The target was the cell division protein ZapE from Micrococcaceae.

Target sequence: MDREPEPPVLRHGRVIVPGTARQLAVYGLFPPSPIQHRELQGANRIFRAKASEPELLWISFDELCAADASAGDYRGLAAGAELWVIDGVPAPESTDAGRQAEAWERFAEVLRELAAAKVALFVVGARPMDWAAASATAPDAGLRGTFPEIHRLLARLERVKSDEAVAIERVSGS

Starting minibinder sequence: MELREVIYFMKGLSKALKEKKITPEEAREILREFLEEVRKSGDDPIGEKAVKLIYKLQLEIIEMQ

Predicted structure:
């Protein structure tokens, strides 16, 4: 019986919604100012990071996924920092079939390269990000495969509760 | 939660405090929430190293007051 090795998944980091300053601060994440912006040379293109520190890369979903990029680009970026923030991640249920569908395929490729590099990842978006649920209503066959893969890659990451939910838990003594 | 996440948290909080993006009181509240996240994850054998790093950060916060 031939059994392939299981592909790696993200093991460290968080999925953060809606990405308030308070939620981010709990992880030492303070949104970069414009003076921290950096250009990073990938294998095939230049990427605009909001911050690039020896330990952290902070970069938007749009910068990574909305333009042509390759696994070689992502592999090179992943080697440069052990912690990443990807912000501006859209709600997957709002995806149409065209350019946005291709962006999700690139996002899956980013996640595969980050998982292989054992990066600790913070995924930040303004609205709920439920790729498994979005798969059921996806507009094309590519997304019906890609969304479950994104779900699998991120399934081990804890989802950060809102500040209101945290306050309620403290009062209840749970 | 991994030690590298604790180290990055401490660097980020210390930097934000030094740059006056947050007050010492806010830093103390953020630290409390971070410690609760560490406890809630329930998977951390880094406890002794984390405790020592956190104690050092608490002293830094006190010195900035």

All structures and outcomes described here were predicted by computation, and none was measured in an experiment.

The predicted affinity of the Lys21Phe+Glu37Asp mutant came out far behind that of the starting binder, which remained the parent sequence. The binder's Lys21, in a loop, had only grazed target Pro31, while its Glu37, in helix 2, lay near the like charge of target Glu158. Aspartate kept that charge on a shorter side chain. The mutant could not be placed reliably on the target, so the cause of the loss was unclear.

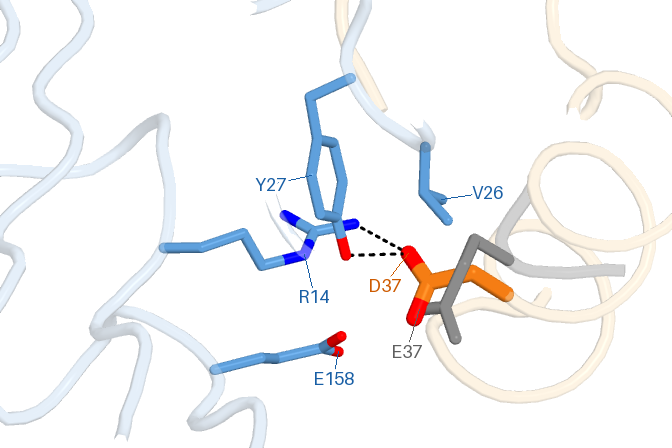
Glu37Asp beside target Arg14, Tyr27 and Glu158, with the old side chain in gray, the new one in orange and target residues in blue. Dashes in these pictures mark polar contacts in a single prediction; some don't hold up in repeat predictions, and the text doesn't count them.

Tyr8Thr+Ile22Tyr was likely a setback. In the parent sequence, Tyr8 of helix 1 lay against target Leu29, Glu55, Leu56 and Leu83 and hydrogen-bonded to Glu53, and the binder's loop residue Ile22 rested on target Phe30. No dependable complex emerged. Threonine may have been too small to cover the leucines, although the bulkier residue at position 22 could also have been responsible.

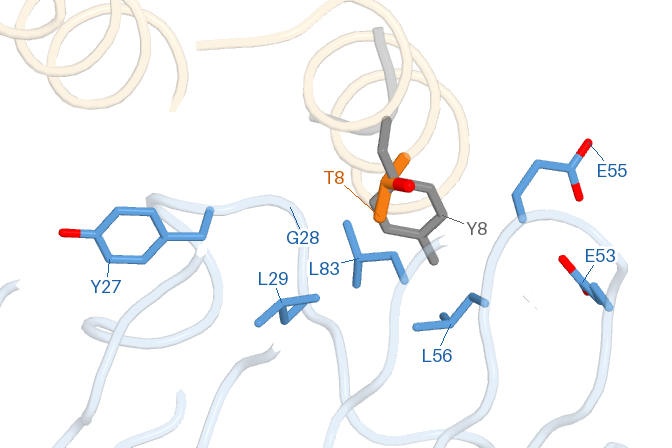
Tyr8Thr among target Leu29, Glu53, Glu55, Leu56 and Leu83.

With Phe9Met+Leu13Ser in helix 1, the binder was predicted to hold the target far more loosely. Its Phe9 had covered target Val26, Tyr27 and Gly28, and its Leu13 had brushed target Phe30. The mutant's binding mode was uncertain, but exchanging a rigid ring for a flexible chain, and leucine for a small polar residue, plausibly eroded this nonpolar face.

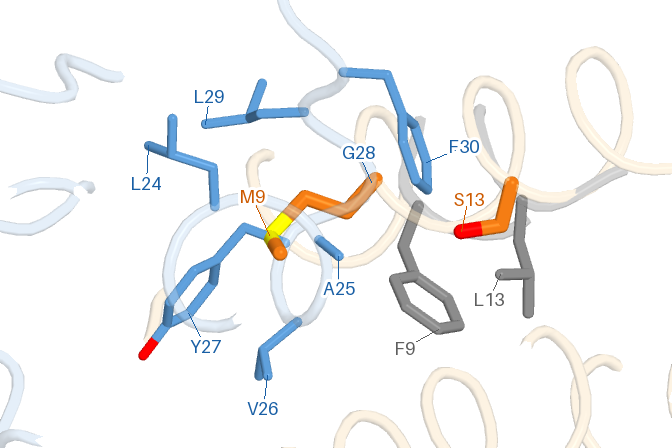
Phe9Met+Leu13Ser laid onto the parent's pose, near target Val26, Tyr27, Gly28 and Phe30.

In computed affinity, Glu5Lys+Lys11Arg fell far short of the parent sequence. On helix 1, Glu5 had made glancing contact with target Gly13, Arg14 and Phe122, and binder Lys11 had formed a salt bridge with target Glu55. Arginine preserved the charge at position 11, so the charge reversal near target Arg14 seemed the likelier cause, though no trustworthy structure supported that inference.

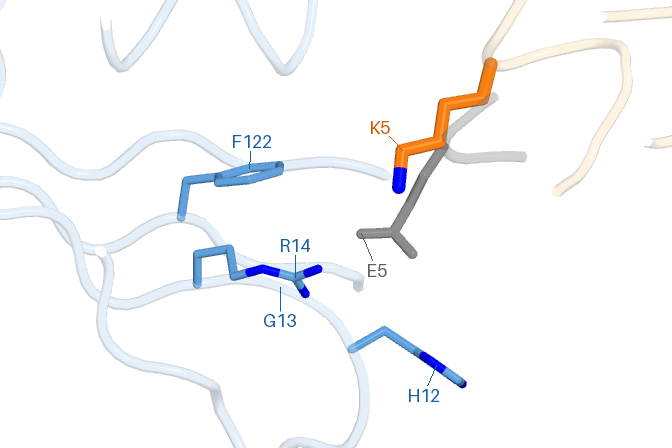
Glu5Lys near target His12, Gly13, Arg14 and Phe122.

Tyr8Phe+Pro45Asp was likely an improvement, and it became the parent sequence. Binder Phe8 gave up the hydrogen bond to target Glu53 but kept the packing against Leu29, Glu55, Leu56 and Leu83 and added Gly28, suggesting that this largely nonpolar patch needed the ring more than the hydroxyl. Position 45, in binder helix 3, had no lasting target contact before or after, but its contribution could not be separated.

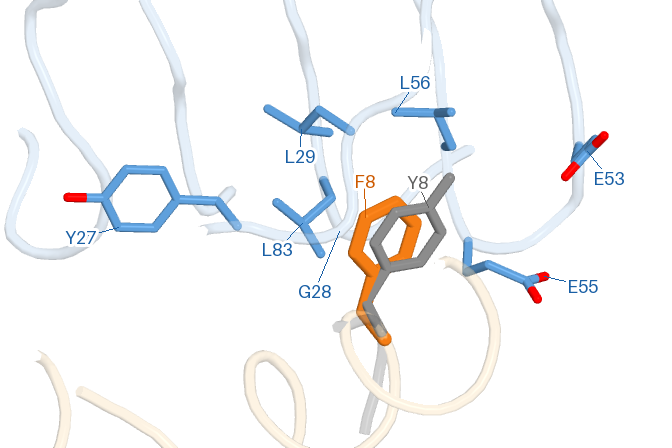
Tyr8Phe with target Gly28, Leu29, Glu53, Leu56 and Leu83.

Once Phe9Val was introduced, the binder was expected to bind far more weakly. Where phenylalanine had spanned target Val26, Tyr27 and Gly28, valine reached only Tyr27, and the binder's neighboring Phe8 also lost target Gly28. The short, branched side chain was apparently a poor substitute for a broad ring.

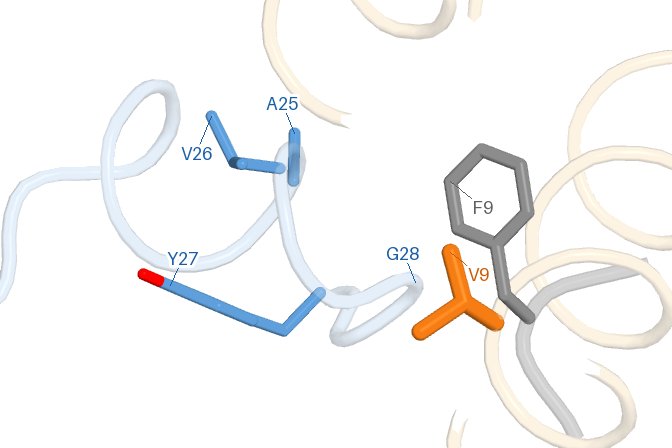
Phe9Val opposite target Ala25, Val26, Tyr27 and Gly28.

The modelled affinity of Phe9Met+Lys15Gln trailed that of the parent sequence by a wide margin. These helix 1 changes removed the ring lying on target Val26, Tyr27 and Gly28 and the positive charge paired with target Glu53. As with the earlier Met9 mutant, no convincing complex was found, which cast suspicion on methionine, although it was accompanied by another change both times.

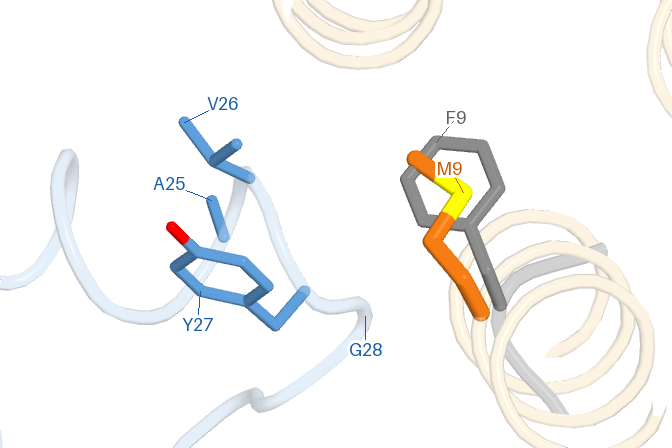
Phe9Met beside target Ala25, Val26, Tyr27 and Gly28.

Arg4Lys+Gly12Ser was a predicted gain, and both helix 1 changes were carried forward. Binder Lys4 retained arginine's hydrogen bond to the backbone of target Lys118 and also leaned on Glu82. Binder Gly12 had scarcely met target Gly28 and Phe30, whereas serine sat against Gly28 and hydrogen-bonded to its backbone. A small hydroxyl-bearing residue probably suited the accessible main chain of a glycine, but either change may have helped. The binder's Glu5 also settled against target Ala120.

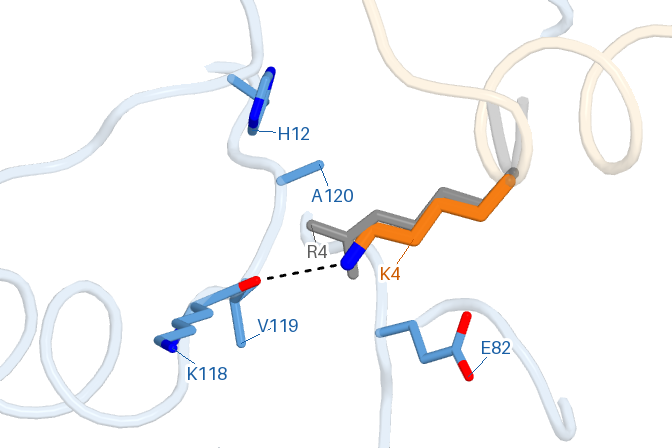
Arg4Lys near target Glu82, Lys118 and Ala120.

Carrying Phe9Tyr+Leu13Glu+Lys21Tyr+Glu29Ala, the binder was predicted to bind much more loosely, and its position on the target was unresolved. Phe9 had been well seated on target Val26, Tyr27 and Gly28, while the other replaced residues made only marginal contacts: Leu13 with target Phe30, Lys21 with target Pro31 and Gln36, and Glu29 with target Arg22. A carboxylate beside the Phe30 ring may have been costly, but no single change could be blamed.

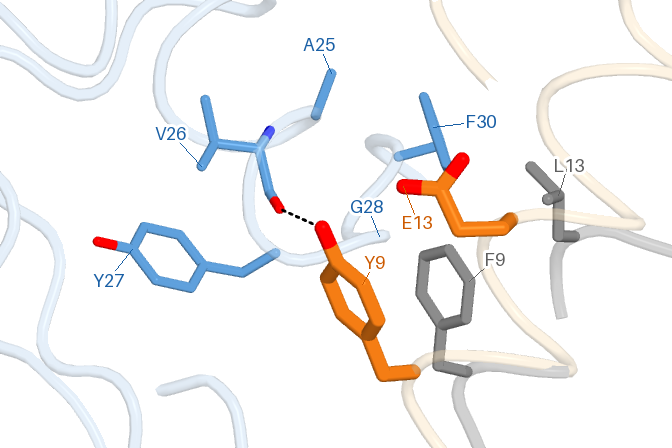
Phe9Tyr+Leu13Glu facing target Val26, Tyr27, Gly28 and Phe30.

The predicted affinity of Glu2Asn+Glu5Met+Leu13Val+Glu60Leu came out ahead, making this mutant the parent sequence. Binder Glu5 had packed only against target Ala120, but methionine extended across His12, Gly13, Tyr27, Ala120 and Phe122, a partly aromatic site that plausibly preferred a flexible, nonpolar chain. Binder Val13 met target Phe30 more fully than leucine had. In the binder's N-terminal loop, Asn2 stayed against target His12 without glutamate's hydrogen bond, while the backbone of binder Met1 formed one to that histidine. Binder Ile30 and Phe34 gained contacts with target Val26 and Tyr27, respectively, and position 60 in helix 3 remained outside the interface. The gain could be credited only to the combination.

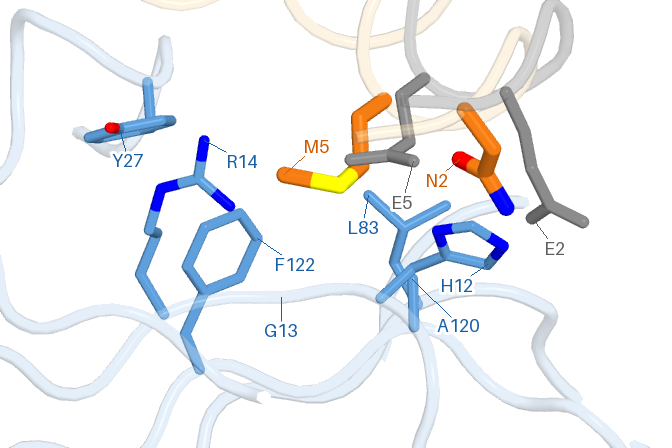
Glu5Met+Glu2Asn with target His12, Gly13, Tyr27, Ala120 and Phe122.

Phe9Gly was likely a step backward. Without a side chain, position 9 lost target Val26 and only skimmed Tyr27 and Gly28. The binder also lost the contacts of Met1, Phe8 and Ile22 with target His12, Gly28 and Phe30, respectively, suggesting that the ring helped seat the wider interface. Glycine may also have made helix 1 less stable.

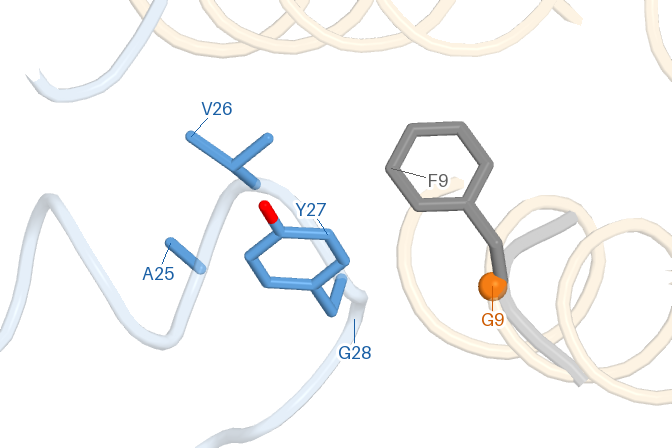
Phe9Gly opposite target Ala25, Val26, Tyr27 and Gly28.

With Ile7Arg+Pro24Leu, the binder was modelled as binding less tightly. Neither position 7 in helix 1 nor position 24 in helix 2 touched the target consistently in either form. Binder Glu29 gained a salt bridge with target Arg22, while binder Met5 lost target Tyr27. These indirect shifts did not clearly explain the result.

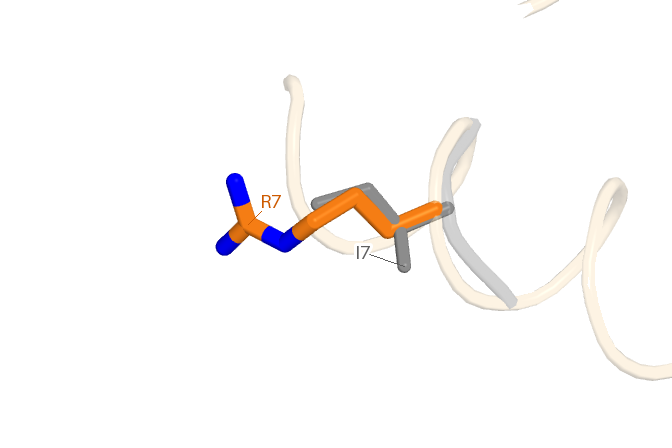
Ile7Arg, with no target residue near enough to be shown.

The computed affinity of Glu48Ala came out about even with that of the parent sequence, which was retained. Neither glutamate nor alanine engaged the target from this helix 3 position, consistent with a charge that mattered little to recognition.

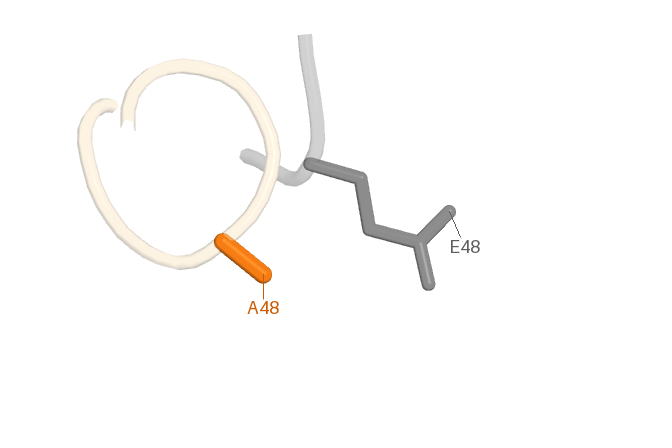
Glu48Ala, with the parent binder laid onto the mutant's pose and no target residue within drawing range.

Glu33Ala was likely a wash and was not kept. On binder helix 2, Glu33 had paired with target Arg22 and lain against Val26, and alanine preserved only the latter contact. Binder Ile30 moved from target Val26 to Phe30, and binder Met5 lost target Tyr27. The salt bridge appeared dispensable, as ion pairs competing with water often are.

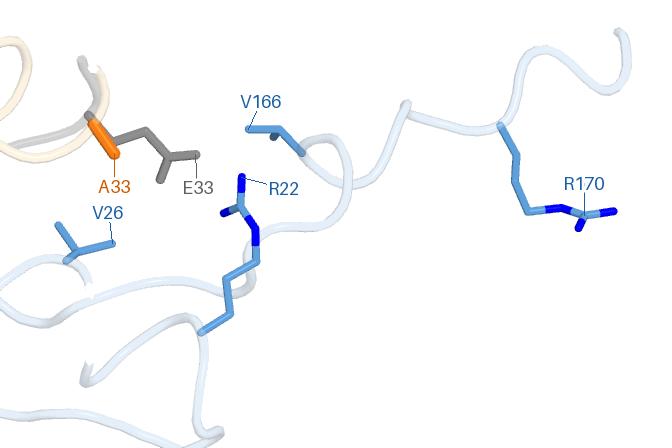
Glu33Ala near target Arg22, Val26, Val166 and Arg170.

Once Ile46Leu was made, the binder was predicted to bind more tightly, and this mutant became the parent sequence. Neither isomer made a persistent target contact from helix 3, so the contacts offered no explanation. Leucine's greater helix propensity, or a better fit within the binder, may have contributed.

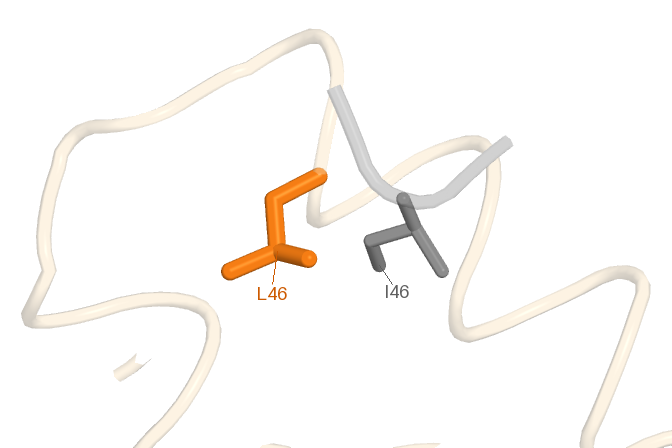
Ile46Leu, with no target residue close enough to appear.

Set against the new parent sequence, Met5Lys+Glu37Leu came out far behind in predicted affinity. Binder Lys5 touched and hydrogen-bonded to target His12 but abandoned Gly13, Tyr27, Ala120 and Phe122. Binder Leu37 lay against target Val26 and Tyr27 and removed the like charge near Glu158, at the cost of glutamate's salt bridge to Arg14 and hydrogen bond to Tyr27. The binder's Met1 and Asn2 lost target His12 and its Lys4 lost target Glu82, while its Phe9, Ser12 and Lys21 gained target Gly28, Phe30 and Pro31, respectively. Both Lys5 mutants thus fared badly, suggesting that a positive charge was unwelcome there, although the polar contacts lost at position 37 could also have mattered.

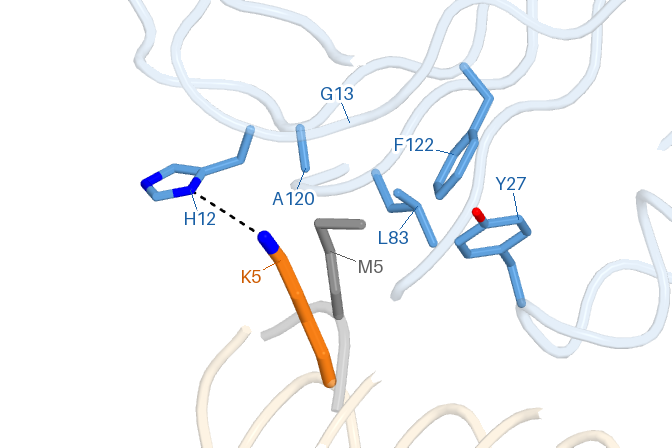
Met5Lys among target His12, Gly13, Tyr27, Ala120 and Phe122.

Glu33Asp was predicted to make little difference, and the parent sequence stood. Binder Asp33 stayed on target Val26 and formed salt bridges with both Arg22 and Arg170, while binder Glu37 added packing against target Tyr27. Since neither adding nor removing an ion pair at position 33 shifted the outcome, these arginines seemed to offer it little.

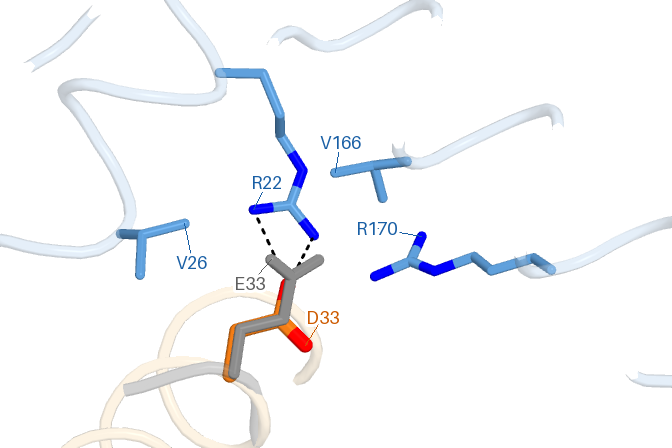
Glu33Asp beside target Arg22, Val26, Val166 and Arg170.

With Met5Gln+Phe9Tyr+Glu29Asp+Lys40Leu, the binder was expected to hold the target more loosely. Glutamine, close to methionine in size but polar, retained only target Ala120, which suggested that position 5 needed nonpolar character as well as length. Binder Tyr9 kept target Val26 and Tyr27 and added Gly28. In helix 2, position 29 switched its salt bridge from target Arg170 to Arg22, and position 40 lost a faint contact with target Lys161. Target Tyr27 lost its packing with binder Phe34 and gained some with Glu37. The individual effects could not be untangled.

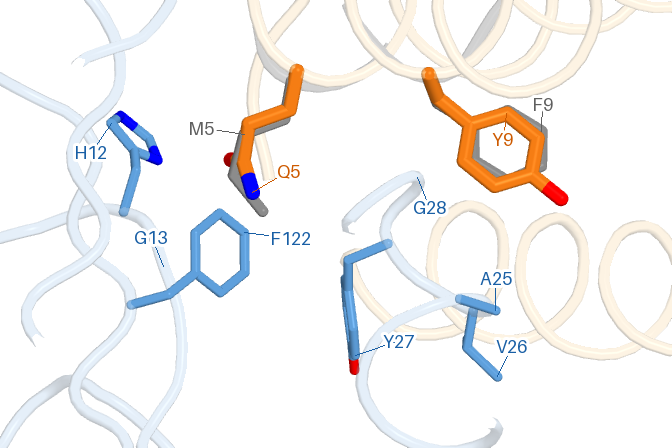
Met5Gln+Phe9Tyr with target His12, Val26, Tyr27, Gly28 and Phe122.

The modelled affinity of Asn2Tyr fell far below that of the parent sequence. Tyrosine rested on target His12 as asparagine had, but the backbone hydrogen bond from binder Met1 to that histidine disappeared. Binder Arg32 also approached the like charge of target Arg170, and binder Phe9 gained target Gly28. The larger ring may have displaced the N-terminus, although these modest shifts hardly accounted for so large a loss.

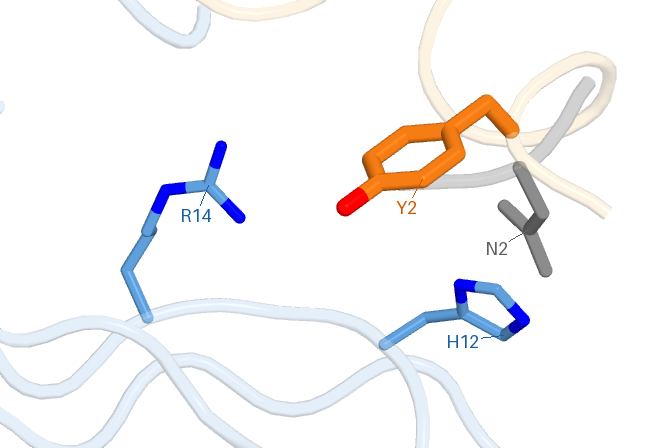
Asn2Tyr next to target His12 and Arg14.

The best design was therefore the parent sequence established by Ile46Leu. It carried Glu2Asn+Arg4Lys+Glu5Met+Tyr8Phe+Gly12Ser+Leu13Val+Pro45Asp+Ile46Leu+Glu60Leu, had a confidently modelled interface, and was predicted to be far better than the starting binder.

Final sequence: MNLKMVIFFMKSVSKALKEKKITPEEAREILREFLEEVRKSGDDDLGEKAVKLIYKLQLLIIEMQ

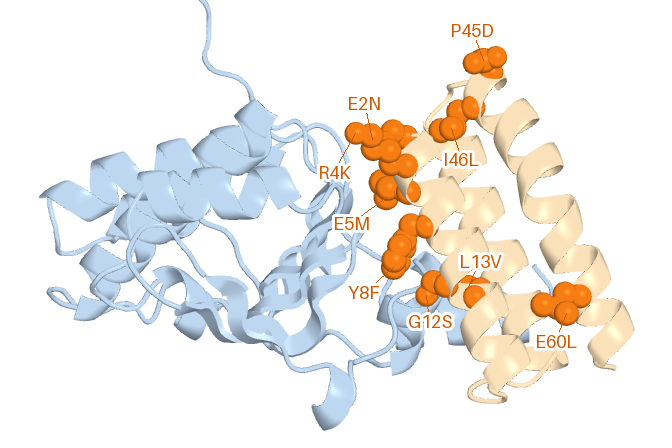
The whole final complex, with the target in pale blue, the binder in pale orange and side chains that differ from the start as orange spheres.

The predictions favored a binder whose helix 1 presented a largely nonpolar face to ZapE. The clearest preference was for Phe9 over target Val26 and Tyr27, since valine and glycine each fared worse as single changes. Evidence from combined changes favored Met5 among target His12, Tyr27, Ala120 and Phe122, Phe8 on target Leu29, Leu56 and Leu83, and a small hydrogen-bonding Ser12 at target Gly28. The binder's aliphatic Val13, Ala16 and Ile22 gathered around target Phe30, its Lys4 lay against target Glu82, and a compact Asn2 left its N-terminal backbone able to bond with target His12.

On helix 2, the favored design placed nonpolar Ile30 and Phe34 along target Ala25 to Tyr27 and kept Glu37 paired with target Arg14, while position 33 tolerated alanine or either acid. Away from the interface, leucine was preferred to isoleucine at binder position 46. The predictions argued against losing the ring at position 9 or placing tyrosine at position 2 and, less certainly because other changes were present, against lysine or glutamine at 5, threonine at 8, polar residues at 13 and replacement of Glu37.